# Mutations in a minibinder against a BrnT family toxin

The target, a bacterial BrnT family toxin, has this sequence: MDAKLSWNETKRQINLQKHGLDFASAGVVLDSRYRLDIPVVRGAELRTMSMSYAMGFLAVLTVVHTARDASIRIISFRRASREEREAYLVWIENECDEP

The starting design is a 94-residue minibinder: NEISDKEYDERLKELKSLGKKAQRLLKELKGYDDQLSEEVKNYAKNASKAVKDILKDVKKKKIKKKDVAKVYKDLKLANHFTKLPLTELRKANQ

Backbone model:
């Protein structure tokens, strides 16, 4: 990953306590060859929801982020919801040579 | 909200088939041994245990009806992401 990550430190600590995932490790999703990005609008702010299977976790992980100058601002990092996992599986089956 | 007992039995058969397929792929992957990165070695070990546990639960019908869809997706992901390194290893050893 060449882009710099940034975050609110209080939110990083809350996310780590709630989800057991450190924003500093969001690269496991953001650098994945099998990343699915979905735009999300929160009020007037455009955010991106990035999802990828992570081998070290045996799970689909989700990173919500937004652009800030020369950095990627991490807003949340968690395991994917049921709906997100379903969308990801449908997407990966259509994008890969799976019979 | 809940699937019928008949549908549940059909889904368990699908879980068993998918889980056994994942086991075969993971066994082949482990057979590449020193050609595996540490990340892939750890994945293969941990995924094998997870699949083995799922198959035991399928045999004993311990999978709750509400969890069948989740377990199915977990097994689909395991199959897919085990095939990825296998495809590369198979090419490299041809």
């Amino acid at each position: 990953m060449d882009a710099k990550l940034s975050w609110n430190e209080t939110k990083r600590q809350i996310n780590l306590q709630k989800h057991g995932l450190d924003f500093a490790s969001a690269g496991v999703v953001l650098d994945s060859r099998y990343r699915l990005d979905i735009p999300v609008v929160r009020g007037a702010e455009l955010r991106t929801m990035s999802m990828s299977y992570a081998m070290g976790f045996l799970a689909v992980l989700t990173v919500v982020h937004t652009a800030r100058d020369a950095s990627i601002r991490i807003i949340s990092f968690r395991r994917a919801s049921r709906e997100e996992r379903e969308a990801y599986l449908v997407w990966i089956e259509n994008e890969c040579d799976e019979p | 909200n809940e699937i019928s007992d008949k549908e549940y039995d059909e889904r368990l058969k699908e879980l068993k088939s998918l889980g056994k397929k994942a086991q075969r792929l993971l066994k082949e992957l482990k057979g590449y041994d020193d050609q595996l990165s540490e990340e892939v070695k750890n994945y293969a070990k941990n995924a094998s245990k997870a699949v083995k546990d799922i198959l035991k639960d399928v045999k004993k019908k311990k999978i709750k009806k509400k969890d069948v869809a989740k377990v199915y997706k977990d097994l689909k992901l395991a199959n897919h992401f085990t095939k990825l390194p296998l495809t590369e290893l198979r090419k490299a050893n041809q």

The site on the target combines strand residues Y53, L58 and V60, helical residues M55, R82, R85, E86, Y88, L89, I92, E93 and C96, and loop residues R33 and Y34. It therefore offers aromatic and aliphatic surface along with charges of both signs.

The binder meets it mainly through helix 3, where L77, H80, F81, L84 and P85 make packing contacts and K73, K76, K83 and E88 form salt bridges. Helix 2 adds Y43. All structures and binding effects described here are inferred by computation, not observed. Each candidate is made from the working design, the best so far, and compared with it.

## L77G

Binder L77, in helix 3, lies against target Y53, V60, Y88 and L89. The L77G variant shows far poorer predicted binding, and no reliable model of its complex emerges. Glycine removes the side chain from this hydrophobic cluster and also favors helices less than leucine does, so packing and helix stability may both suffer.

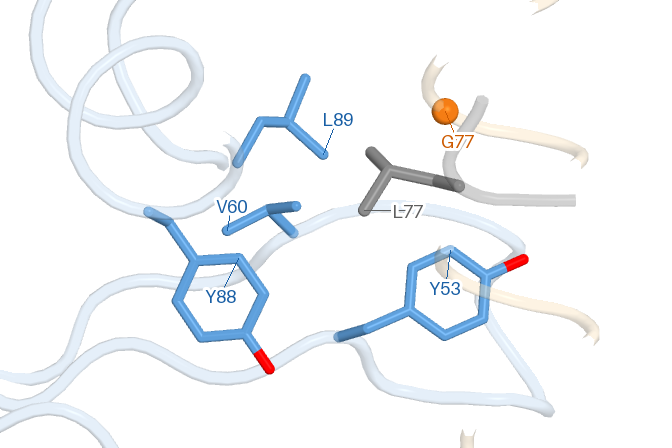
L77G with target Y53, V60, Y88 and L89; close-ups show the old side chain in gray, the new in orange and target residues in blue. Dashes in these pictures mark polar contacts in a single prediction; the description keeps to bonds found in a majority of the models.

## K83M

Farther along helix 3, binder K83 forms a salt bridge with target E98. After K83M, the computed affinity for the target is lower, and the binder's placement becomes uncertain. Methionine keeps a long, flexible chain but has no charge, so the lost ion pair may matter in this version of the interface.

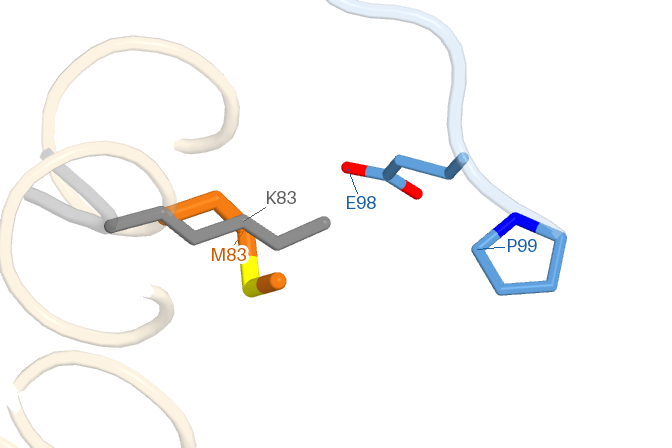
K83M beside target E98 and P99.

## A47G

Binder A47, in helix 2, only grazes target L58. Relative to the working design, A47G makes the modelled interaction much weaker, leaving no dependable binding geometry. So light a contact does not explain the loss. One possibility is that the flexibility of glycine unsettles helix 2.

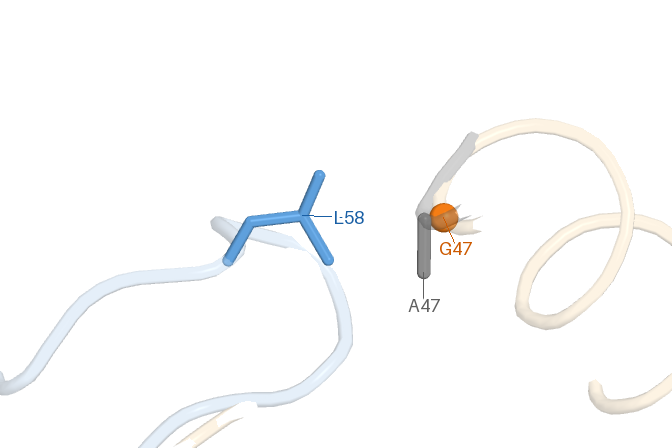
A47G near target L58, with the variant laid onto the working design's pose.

## F81T

The ring of binder F81, in helix 3, sits among target Y34, Y53, Y88 and I92. If the binder undergoes F81T, its complex is expected to form far less readily. The variant cannot be placed with confidence. Threonine is short, polar and branched close to the backbone, and it probably cannot fill the space between the tyrosines.

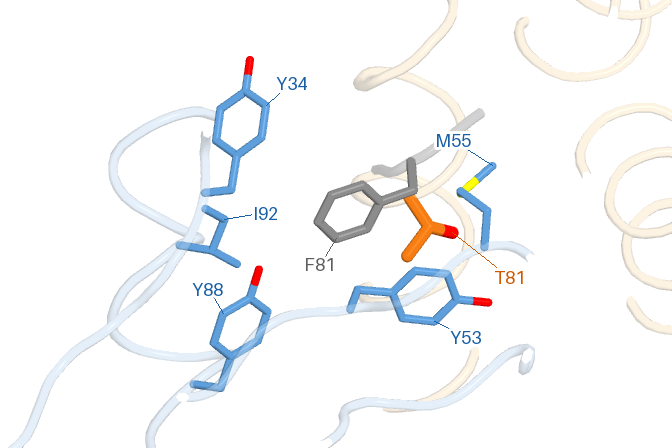
F81T among target Y34, Y53, M55, Y88 and I92.

## F81V+L84R

This candidate puts valine at binder position 81 and arginine in place of L84, which rests on target Y34 a helical turn away. The binder with F81V+L84R is predicted to bind far less avidly than the working design, with no well-defined complex. Losing the ring and bringing a charge to a hydrophobic surface could each do harm, but their shares cannot be separated.

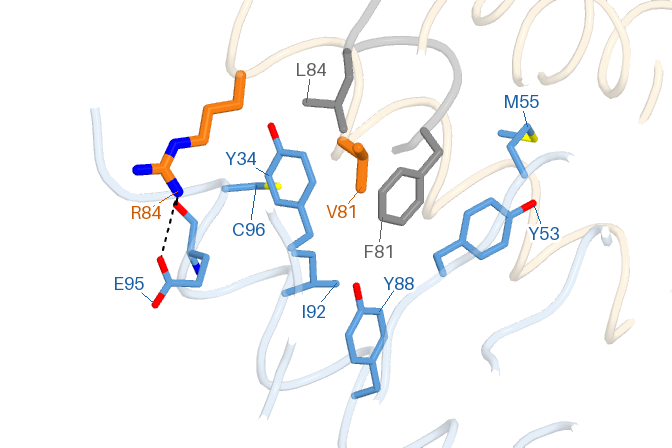
F81V+L84R with the surrounding target residues, including Y34, Y53, Y88, I92 and C96.

## K70D

Binder K70, in helix 3, makes only slight contact with target R85. As a variant of the working design, which is still the starting sequence, K70D is predicted to be a much stronger binder.

D70 forms salt bridges with target R82 and R85, packs against R82 and makes a backbone hydrogen bond to R85. Binder D74 also gains a salt bridge with target R85. The charge reversal probably turns repulsion into attraction, allowing neighboring carboxylates on the helix to engage the arginines together. K70D is carried forward.

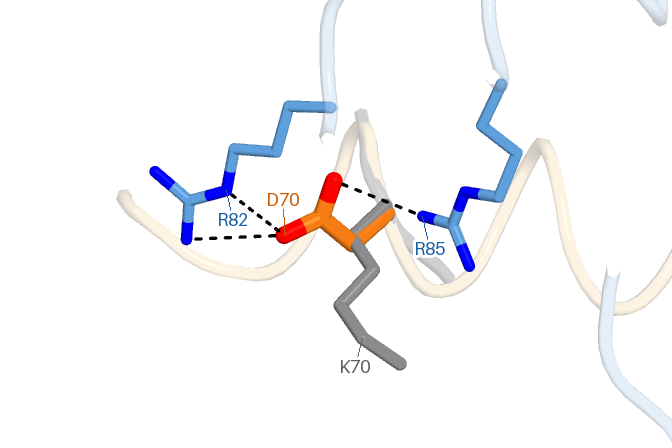
K70D facing target R82 and R85.

## Y43F+A78I

Binder Y43, in helix 2, lies on target Y53, M55 and L58, while binder A78, in helix 3, has no consistent contact with the target. The Y43F+A78I variant shows better predicted binding.

F43 keeps the same partners, and I78 just reaches target Y53. Binder E39 and F81 now pack against target M55, and binder D70 against target R85. Removing the hydroxyl may suit the nonpolar patch, and isoleucine may firm up nearby packing, but neither mutation is tested alone. Both join K70D in the working design.

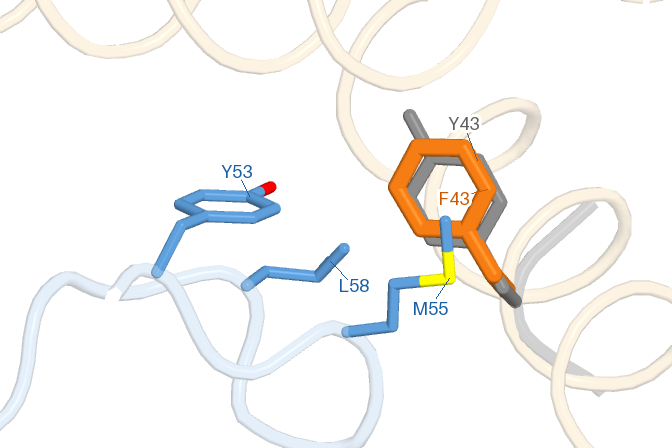
The Y43F mutation against target Y53, M55 and L58.

## D70T

Binder D70 now packs against target R82 and R85 and pairs with their charges. After D70T, the predicted affinity is lower. T70 only brushes the arginines, and binder L77 loses its packing against target V60 and R85. Threonine is similar in size and can form hydrogen bonds, which suggests that the missing property is negative charge. D70 stays.

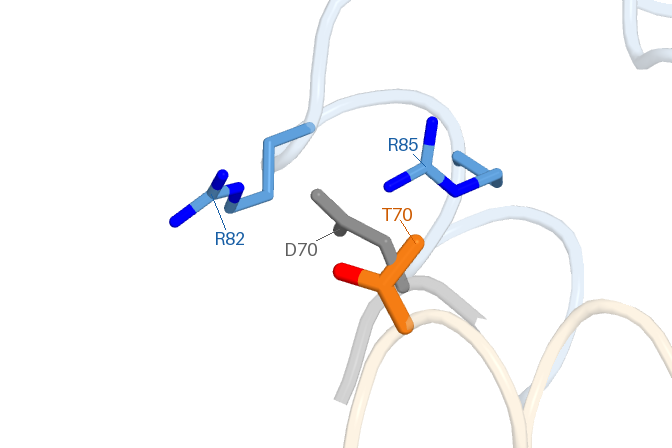
D70T beside target R82 and R85.

## K76Y

Binder K76, in helix 3, lies along target L89 and forms a salt bridge with target E93. Relative to the working design, K76Y makes the computed interaction neither clearly stronger nor weaker. The tyrosine packs against target L89 and E93 without the ion pair. Binder D70 loses packing with target R85, as does binder L77 with target V60 and R85. The ring's broader surface may offset these losses, but the mutation is not adopted.

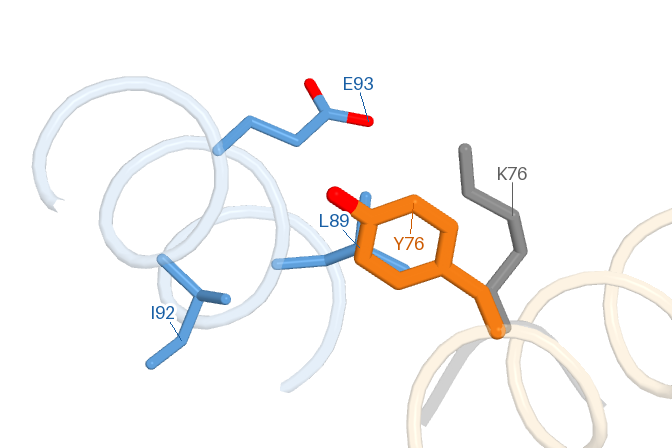
K76Y with target L89, I92 and E93.

## F81L

In the working design, binder F81 contacts target Y34, Y53, M55, Y88 and I92. If the binder undergoes F81L, the complex is predicted to form far less readily, and its arrangement is left unresolved. Leucine is hydrophobic and well suited to helices, so those qualities alone seem insufficient. Taken with the threonine and valine candidates, this suggests that the tyrosine-lined pocket needs a large, flat aromatic ring.

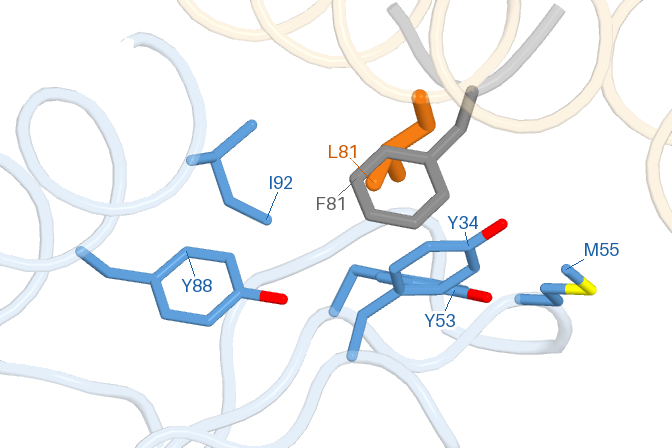
F81L amid target Y34, Y53, M55, Y88 and I92.

## D70F+L84T

Here phenylalanine replaces binder D70, the partner of target R82 and R85, and threonine replaces binder L84, which touches target Y34. The binder with D70F+L84T is expected to bind less avidly than the working design.

F70 packs against the arginines and makes a backbone hydrogen bond to target R85, while T84 still meets target Y34. The lost salt bridges are a likely cause, in line with D70T, although a cost from L84T cannot be excluded.

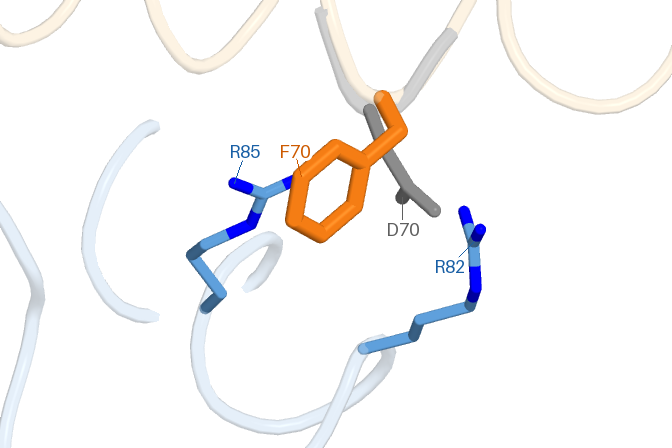
The D70F mutation next to target R82 and R85.

## L84I

This mutation exchanges binder L84, in contact with target Y34, for its isomer. As a variant of the working design, L84I is predicted to be about equally effective. I84 preserves the packing against the tyrosine, so this contact seems to tolerate a change in branching. The working design keeps leucine.

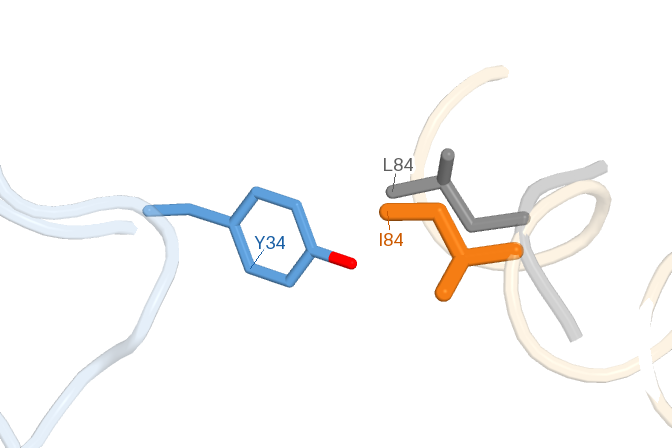
L84I against target Y34.

## H80T+K83I

In helix 3, binder H80 packs against target I92 and C96, while binder K83 by now has only marginal contact with target E98. The H80T+K83I variant shows essentially unchanged predicted binding.

T80 and I83 touch those same partners lightly, and binder V40 gains packing against target M55, which may compensate. The contrast with K83M could arise because this working design has no salt bridge at position 83 to lose. Neither mutation is kept.

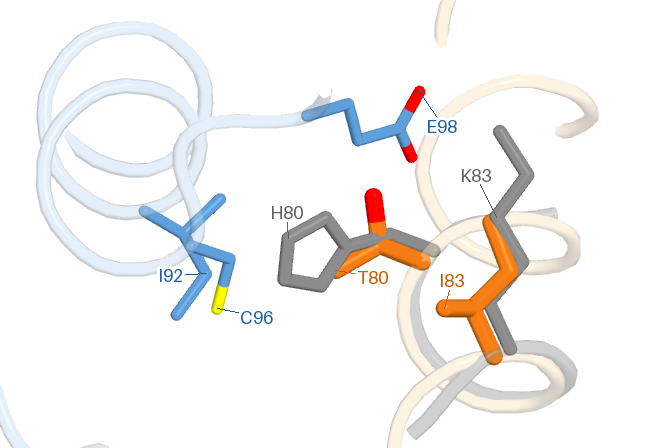
H80T+K83I near target I92, C96 and E98.

## N46M

Binder N46, in helix 2, skims target L58. After N46M, the computed affinity is about the same. Methionine does pack against the leucine, as a longer nonpolar chain can, but an added contact need not bring a net gain. The cost of ordering a flexible side chain may cancel the benefit, and N46 is retained.

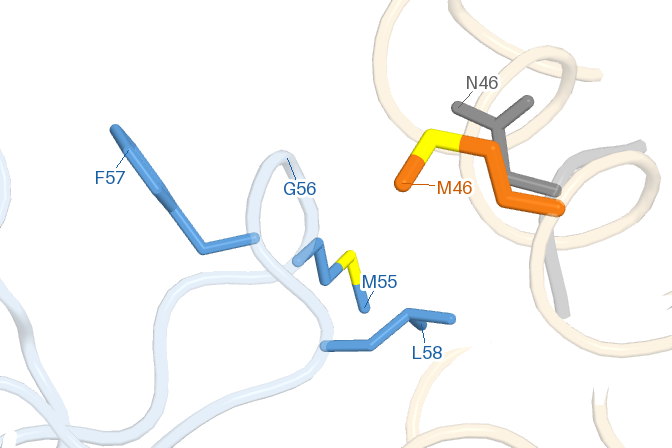
N46M alongside target M55, G56, F57 and L58.

## N46S+D70L

This candidate shortens binder N46, near target L58, and puts leucine where binder D70 pairs with target R82 and R85. Relative to the working design, N46S+D70L makes the predicted interaction weaker.

S46 remains in faint contact with target L58. L70 scarcely reaches the arginines, and binder L77 no longer packs against target R85. The mutations are not separated here, but the result fits the other candidates that remove the carboxylate at position 70.

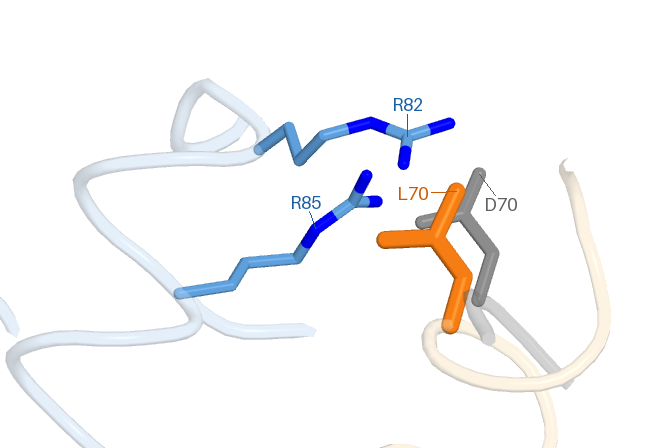
The D70L mutation with target R82 and R85.

## K73I

Binder K73, in helix 3, packs against target R85, E86 and L89 and forms a salt bridge with E86. If the binder undergoes K73I, its complex is expected to form more readily.

I73 packs against target R85 and E86, giving up the salt bridge and the packing with L89. Binder K66 gains a backbone hydrogen bond to target R82, while binder L77 loses packing with target V60 and R85. These contacts do not fully explain the improvement. Removing a positive charge beside target R85 may be worth more than the ion pair. K73I enters the working design.

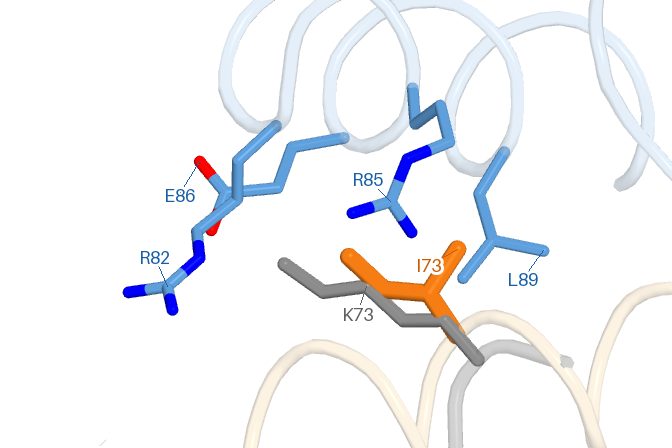
K73I among target R82, R85, E86 and L89.

## E88D

Binder E88, in helix 3, pairs with target R33 in the starting design but now hardly touches it. The binder with E88D is predicted to bind about as avidly as the working design. The shorter acid has no persistent target contact, and binder I73 loses its packing against target E86. Neither contact appears to contribute much, and E88 remains.

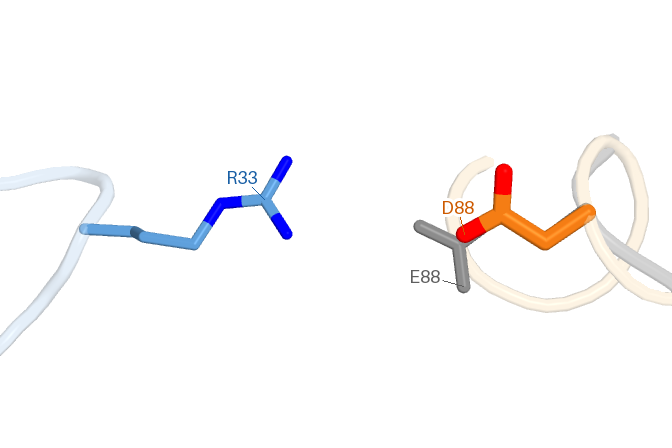
E88D near target R33.

## E39N

Binder E39, in helix 2, rests against target M55. As a variant of the working design, E39N is computed to be a similarly effective binder. Asparagine makes only glancing contact with target M55 and G56, suggesting that neither the charge nor the reach of glutamate matters much here. The mutation is not carried forward.

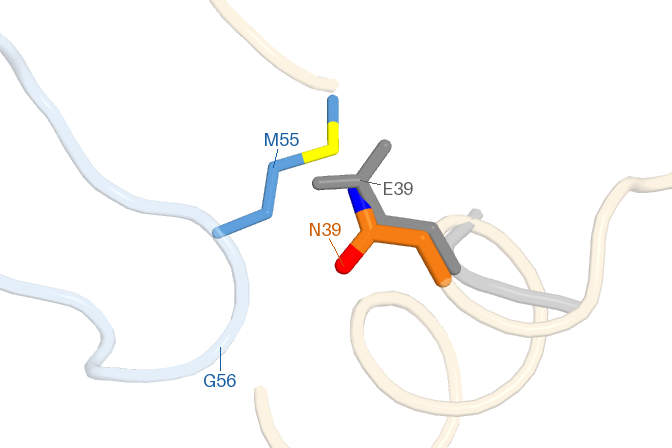
E39N beside target M55 and G56.

## The final design and what the target favors

The best design of the series carries Y43F+K70D+K73I+A78I. It is predicted to bind far better than the starting design, and its interface is modelled with confidence.

Its sequence is: NEISDKEYDERLKELKSLGKKAQRLLKELKGYDDQLSEEVKNFAKNASKAVKDILKDVKKKKIKKKDVADVYIDLKLINHFTKLPLTELRKANQ

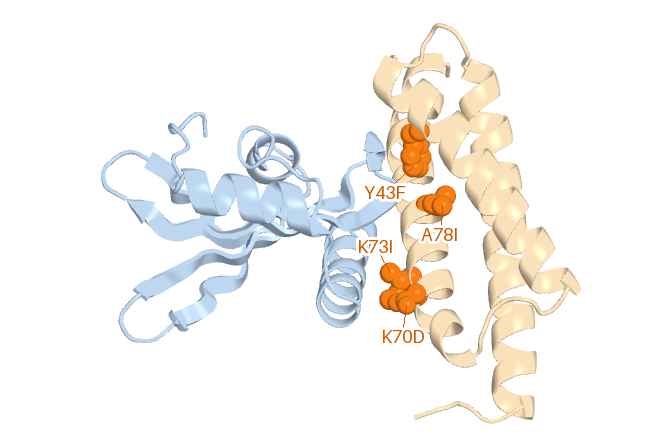
The whole final complex, with the target in pale blue, the binder in pale orange and the side chains that differ from the start as orange spheres.

The predictions favor a hydrophobic center on binder helix 3. Position 81 calls for an aromatic ring, with phenylalanine fitting among target Y34, Y53, M55, Y88 and I92. Position 77 calls for a substantial nonpolar side chain, such as leucine, against target Y53, Y88 and L89. Nearby, binder F43 covers target Y53, M55 and L58, and is favored in combination with binder I78.

Toward target R82 and R85, the predictions favor negative charge: aspartate at binder position 70, accompanied by D74, with isoleucine preferred over lysine at 73. Binder positions 39, 46, 76, 84 and 88 each accept a substitution with little predicted effect, as do 80 and 83 together.

The changes to avoid, by the same predictions, are smaller nonaromatic residues at binder position 81, glycine at 47 or 77, and neutral or positive residues at 70. Removing the charge of binder K83 also appears costly when it is paired with target E98.